Side-chain replacements in a minibinder against a glycerophosphodiester phosphodiesterase

A valine in a loop, with aromatic side chains close by, marked the binding site on the target, a glycerophosphodiester phosphodiesterase from Thermoproteaceae. A minibinder of 75 residues met this site with two helices and the loop between them. All structures and binding outcomes described here were predictions, with no experimental measurement behind them.

Target sequence: MVLIIGHRGARCCAPENTIPSFKMAIEAGVDGIELDVHMTKDGEPVVIHDDTLDRTTTGSGYVKDHTTNELRNLDAGVKFDAKWRGVRIPTLDEVLKELGNKTSFVIELKHGSDVYPGIEEKVLNLVRKYNVRAKIVSFDFDALERVRQLDDSVELGLIFVGKARWFIDAARKLKAQWLQAEYTLINESDVNIAHESGLKIGAWTVNDVNIAVKLTRMGVDEVTTDNPSLIIGSLKYHK

Starting binder sequence: GISPFNQELLAKVNAVVAAFFEKLFAVGGSVDSRQAADFQRKIAELFEDAEDNAGSEATNRRRFQELADDLRRVQ

The two are predicted to dock like this:
Amino acid sequence: MVLIIGHRGARCCAPENTIPSFKMAIEAGVDGIELDVHMTKDGEPVVIHDDTLDRTTTGSGYVKDHTTNELRNLDAGVKFDAKWRGVRIPTLDEVLKELGNKTSFVIELKHGSDVYPGIEEKVLNLVRKYNVRAKIVSFDFDALERVRQLDDSVELGLIFVGKARWFIDAARKLKAQWLQAEYTLINESDVNIAHESGLKIGAWTVNDVNIAVKLTRMGVDEVTTDNPSLIIGSLKYHK
Amino acid sequence: GISPFNQELLAKVNAVVAAFFEKLFAVGGSVDSRQAADFQRKIAELFEDAEDNAGSEATNRRRFQELADDLRRVQ
Repeated sequence: MVLIIGHRGARCCAPENTIPSFKMAIEAGVDGIELDVHMTKDGEPVVIHDDTLDRTTTGSGYVKDHTTNELRNLDAGVKFDAKWRGVRIPTLDEVLKELGNKTSFVIELKHGSDVYPGIEEKVLNLVRKYNVRAKIVSFDFDALERVRQLDDSVELGLIFVGKARWFIDAARKLKAQWLQAEYTLINESDVNIAHESGLKIGAWTVNDVNIAVKLTRMGVDEVTTDNPSLIIGSLKYHK
Repeated sequence: GISPFNQELLAKVNAVVAAFFEKLFAVGGSVDSRQAADFQRKIAELFEDAEDNAGSEATNRRRFQELADDLRRVQ
């Protein structure tokens, strides 16, 4: 059975990477939610996708150049739609406190300690604090290595664009459990190679019903989508 | 569906991805892990936008050119 993950929550339908988006995905029946983590100037993990505030909030400039208090006054909903005015950038602490026992989490580190000193340990401490079912994923394999140095058991996923065979050795060195592939470059051979290597493989970001059905039939273990209601509904229908 | 512009863009990005990994795995080649992470992140963001027909054609063409320029700086 393929797992369905809400990309930044229900990004189609509520402001990405916000508590309302996560709640909407949970109500749709996802197996987990994916979110993106940066860190504030004063060391607080916050949930937002871009390095900068400009696209999704009323703020501007780099997340790392602002304190948590400065971010609290920004609106993270109104640029999506006026009816979402007043929605805030959440801290990771706030998200896991409210939702950590409601679903599983795919936590993307947008950068590791080279940009955000200590972020790996801070994220792990929050996962432990709330006893969250989580995997830590990243394009930054050095960040994943630091997570593994701090915790022998947390699940890790390597995010990539490319062919699964290029990342098998990296996954083995990291003792990772997941390959997290952009869907257009993988085929049934990539799924087979991942499974033969003892790895699970997820595909992102899948918003087309026919593509989701095809990936499921290929044996993909997880699908990340902006529209969980649509994808969950379609996969139940084609069962 | 994905627009003709974005279909062509994704094909060009695939070629850049292939060239990047040829450099990463070349004998004597060296790619800093920070460079690799930054490169992959930019690729992913462009793939997501192209697949959703998001972003203007001019903006996404510029982002692709930046990827191509980044690749040329990799030794």

That valine was target V161. The binder's first helix lay against it and against target W166, F167 and L185, while the second ran past V161, F139 and W204 toward target R8 and R11. Each mutant was made from the best design so far and compared with it.

The replacement A44V greatly weakened the predicted association with the target. Binder A44, in the second helix, had rested against target F139 and W204, and with valine there the binder could not be placed reliably. The space beside these rings was probably too small for a branched side chain. Alanine was kept.

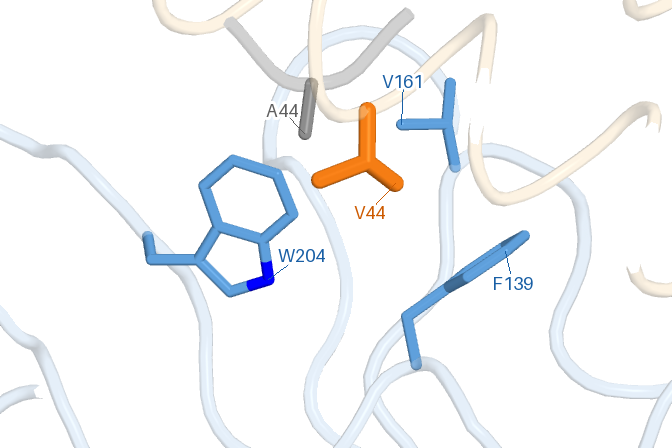
A44V is shown with the old side chain in gray, the new one in orange, and target F139, V161 and W204 in blue. Each close-up shows one of several predicted models, with close polar atoms joined by dashes; the text counts only contacts that most of the models share.

In the presence of F47A, modelled binding appeared diminished. Binder F47, also in the second helix, had touched target V161 and E182, whereas the mutant gave no dependable model of the complex. A methyl group presumably left too much of this surface uncovered, and the replacement was dropped.

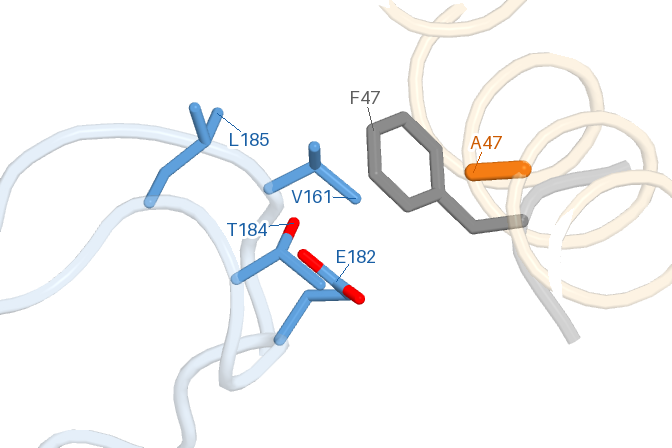
F47A is shown with target V161, E182, T184 and L185.

Under I43V, the predicted affinity moved upward. Both side chains reached from the second helix to target V161, but other contacts shifted. Binder V31 met target F167, and binder D32 formed a salt bridge with target K173, while binder S33, F47 and E51 lost their contacts with target D142, V161 and Y183, respectively. The shorter side chain may have let the binder settle differently. V43 was carried forward.

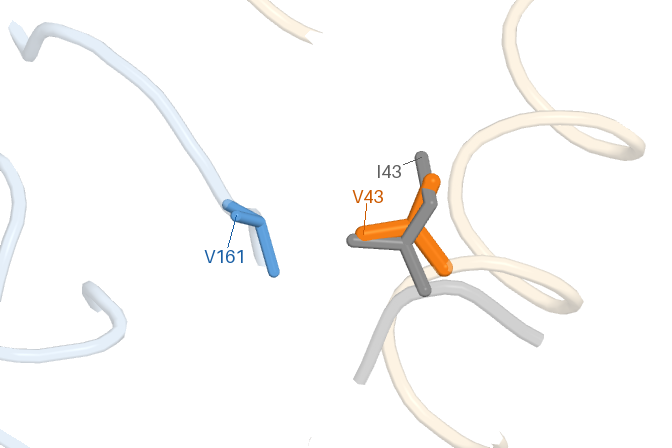
I43V is shown beside target V161.

Relative to the best design so far, E48Y did not appreciably alter the computed association. Binder E48, in the second helix, had made a salt bridge with target R8 and a hydrogen bond to target H49. Tyrosine lay against target H7 instead, apparently an even exchange, and glutamate stayed.

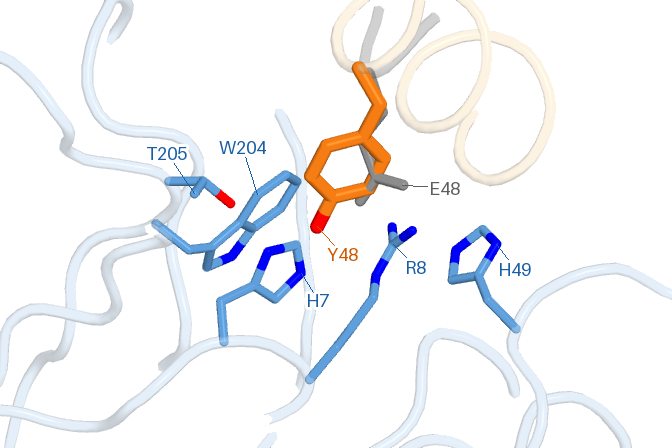
E48Y is shown with target H7, R8, H49 and W204.

With Q40F present, predicted binding appeared sharply diminished. Binder Q40, in the second helix, had fitted against target F139, F160 and V161 and made a hydrogen bond to the V161 backbone. No trustworthy arrangement emerged for the mutant, which was discarded. Phenylalanine could not supply that bond, and its ring may also have crowded the site.

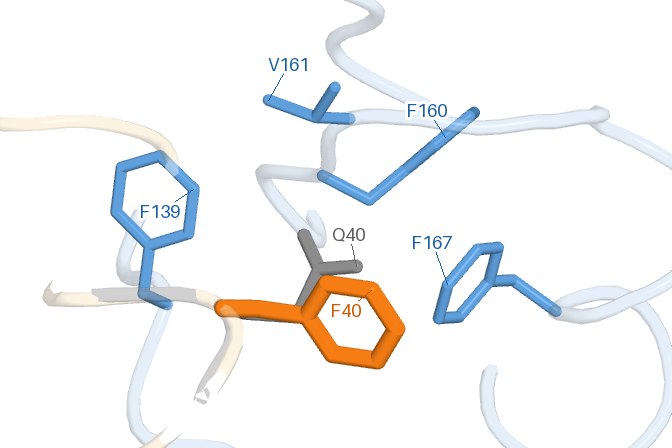
Q40F, laid onto the earlier design's pose, is shown with target F139, F160, V161 and F167.

Under R41I, the computed affinity hardly moved. Arginine at this second-helix position had leaned on target H111, whereas isoleucine leaned on target F139. One contact seemed to stand in for the other, suggesting that the positive charge was dispensable. The replacement was not adopted.

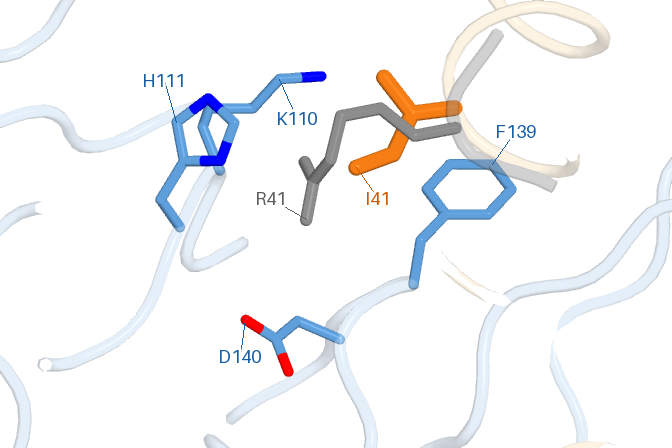
R41I is shown with target K110, H111, F139 and D140.

E48R left the predicted association essentially unaltered. Reversing the charge removed the bonds to target R8 and H49 and put a positive group near target R11, while binder R41 gained a contact with target F139. The contacts did not readily explain why this apparent repulsion cost so little. E48 remained.

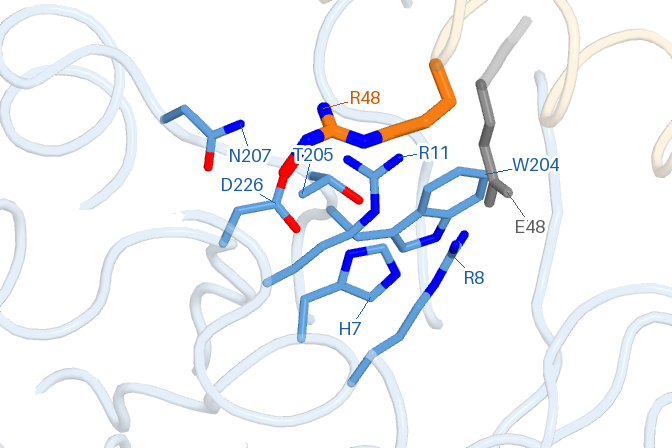
E48R is shown with target R8, R11, W204 and D226.

In the presence of E48F, modelled binding appeared unaffected. Phenylalanine gave up the polar contacts of glutamate and settled against target W204. Since acidic, basic and aromatic residues had fared alike, binder position 48 seemed permissive, and it was left unchanged.

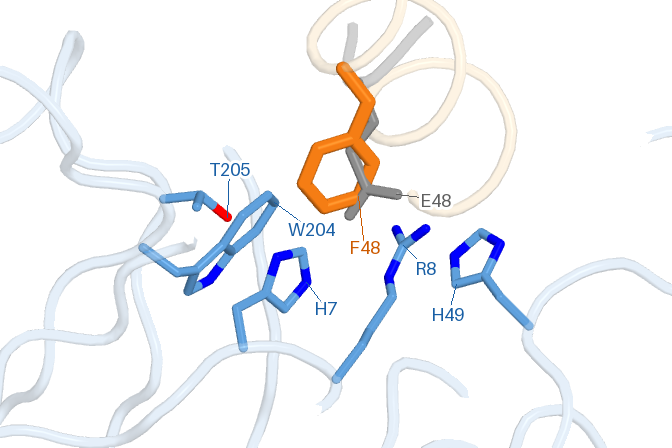
E48F is shown with target H7, R8, H49 and W204.

Under F47M, the predicted affinity moved steeply upward. Methionine lay against target E182, as phenylalanine had, and binder E48 gained a salt bridge with target R11. Given the tolerance at position 48, that bridge seemed unlikely to be the whole explanation. A flexible, nonpolar chain may have fitted better than a rigid ring while filling space that alanine left empty. M47 joined V43 in the best design so far.

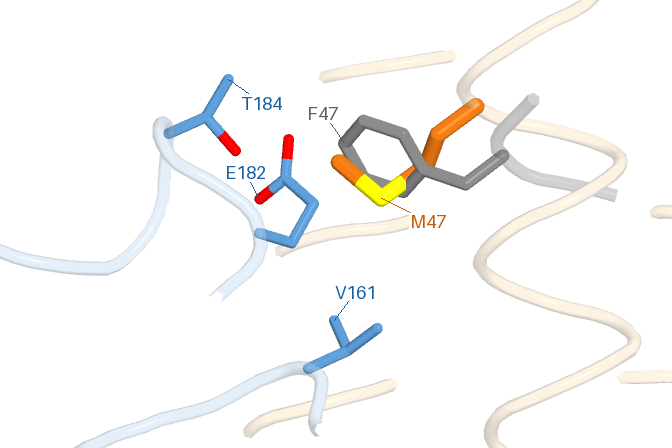
F47M is shown with target V161, E182 and T184.

Relative to that design, N14R strengthened the computed association. Both residues reached from the first helix to target L185, and no new partner accounted for the gain. The longer aliphatic stem of arginine possibly covered the leucine more fully. R14 was carried forward.

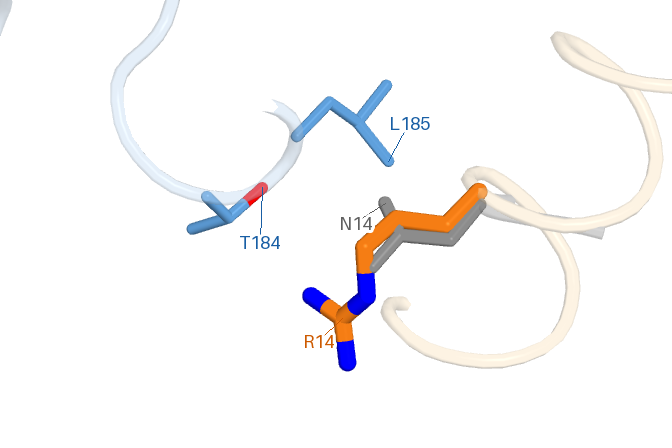
N14R is shown with target T184 and L185.

With V17Y and F25V together in the first helix, predicted binding appeared greatly diminished. Binder V17 had touched only target V161. Tyrosine touched target V161, G162, W166 and L185 and made hydrogen bonds to the backbone of the first two, and binder R34 gained a salt bridge with target D142. Binder position 25, however, lost its hold on target W166. Either that loss or the bulk of tyrosine could have been responsible, but a longer list of contacts had clearly not made a better design. Neither replacement was kept.

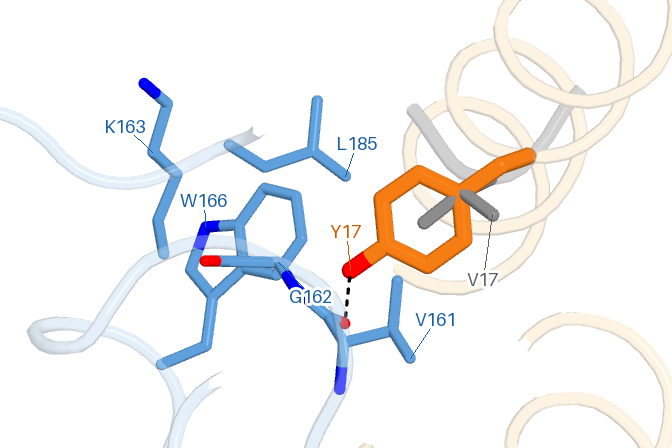
V17Y is shown with target V161, G162, W166 and L185.

Under V17I, the modelled affinity moved downward. Isoleucine kept the contact with target V161 and added target L185, while binder R14 came against target T184 and formed a hydrogen bond to it. These gains did not explain the decline, although even one extra carbon may have disturbed the seating of the helix. V17 was retained.

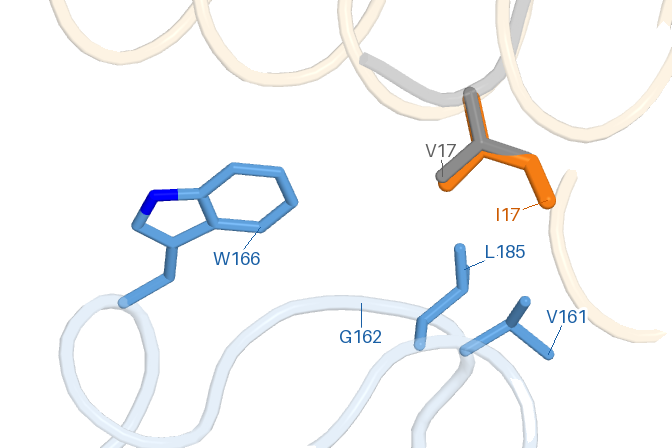
V17I is shown with target V161, G162, W166 and L185.

Q40V severely weakened the predicted association. Valine still touched target F139 and F160, as well as V161, but the hydrogen bond to the V161 backbone disappeared, as did the salt bridge between binder E48 and target R11. A large and a small hydrophobic residue had now both fared badly here, which pointed to the glutamine amide as the important feature. A backbone group covered by an interface generally needs a polar partner in place of water. Q40 stayed.

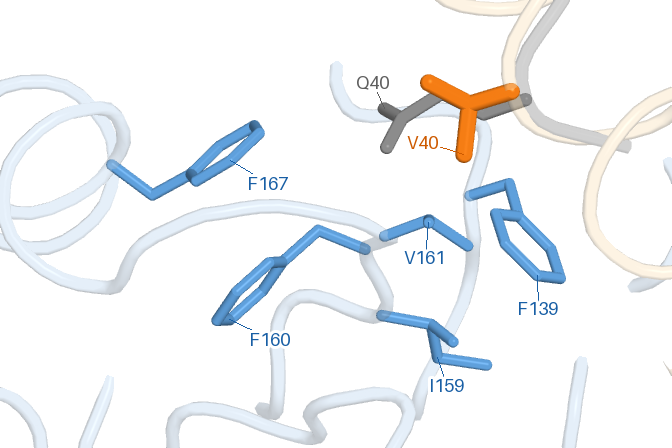
Q40V is shown with target F139, I159, F160 and V161.

In the presence of R14G, computed binding appeared diminished. Arginine had rested on target L185, which glycine only grazed. The lost packing, perhaps together with the low helical propensity of glycine, was a likely cause, and arginine was kept.

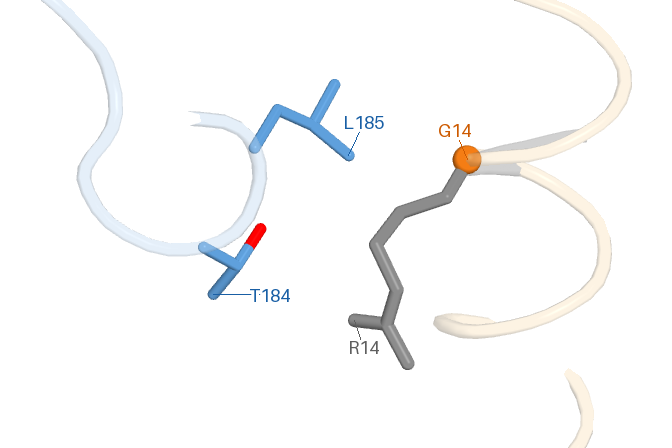
R14G is shown with target T184 and L185.

Under M47K, the predicted affinity fell steeply. Lysine preserved the contact with target E182 and even formed a salt bridge with it. Stripping water from a charged group is costly, and near target V161 the new ion pair may not have repaid that cost. Methionine, similar in length but uncharged, was retained.

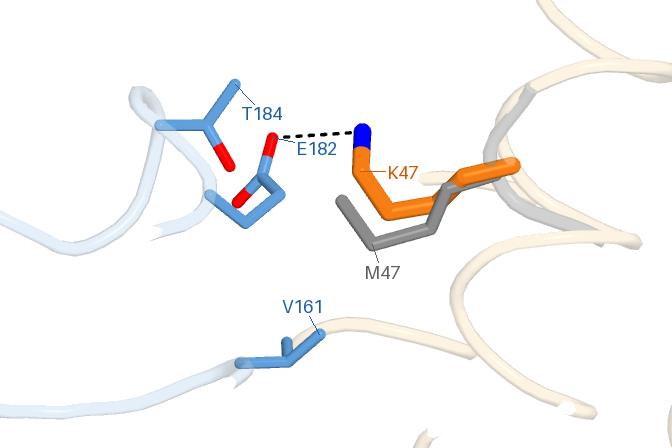
M47K is shown with target V161, E182 and T184.

Relative to the best design so far, D32S and R41V together strengthened the modelled association. In the binder's loop, serine kept the contact with target F141 but gave up the salt bridge with target K173. Valine at position 41 stayed against target F139 but lost the hydrogen bond that arginine had by then made to the backbone of target K110. Binder R34 gained a salt bridge with target D142. Shedding two charges near aromatic rings may have helped, though neither replacement was tested alone. Both were kept.

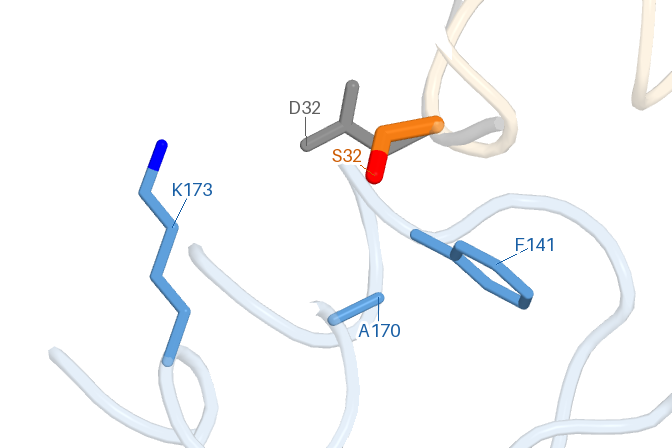
D32S is shown with target F141, A170 and K173.

The best design overall thus carried N14R, D32S, R41V, I43V and F47M. It was predicted to bind far better than the starting design, and its interface was modelled with confidence.

Final binder sequence: GISPFNQELLAKVRAVVAAFFEKLFAVGGSVSSRQAADFQVKVAELMEDAEDNAGSEATNRRRFQELADDLRRVQ

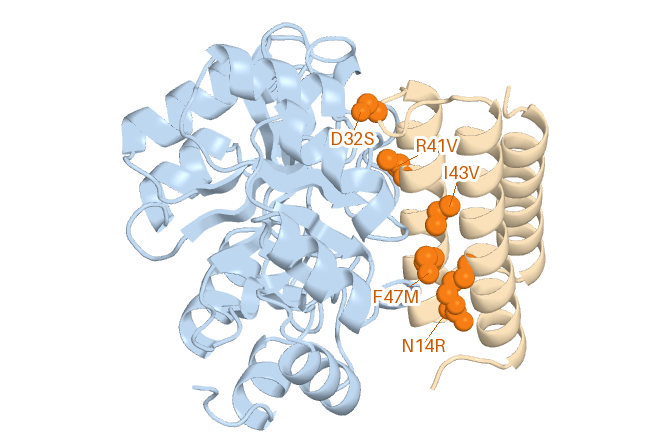
The whole final complex is shown with the target in pale blue, the binder in pale orange, and the side chains that differ from the start as orange spheres.

Taken together, the predictions favored a closely fitted core on the binder's second helix: glutamine at 40 to bond with the backbone of target V161, valine at 43 beside that same residue, alanine at 44 against target F139 and W204, and a flexible, uncharged methionine at 47 against target E182. On the first helix they favored a long side chain at 14 over target L185 and a compact valine at 17, with binder F21 and F25 left in place against target W166. Serine at 32 and valine at 41 were favored as a pair. Binder R34 faced target D114, D140 and D142 but was never varied, while position 48 accepted very different residues. The predictions argued against added bulk at 17 or 44, hydrophobic residues at 40, truncation at 14 or 47, and lysine at 47, even where such a replacement offered new contacts.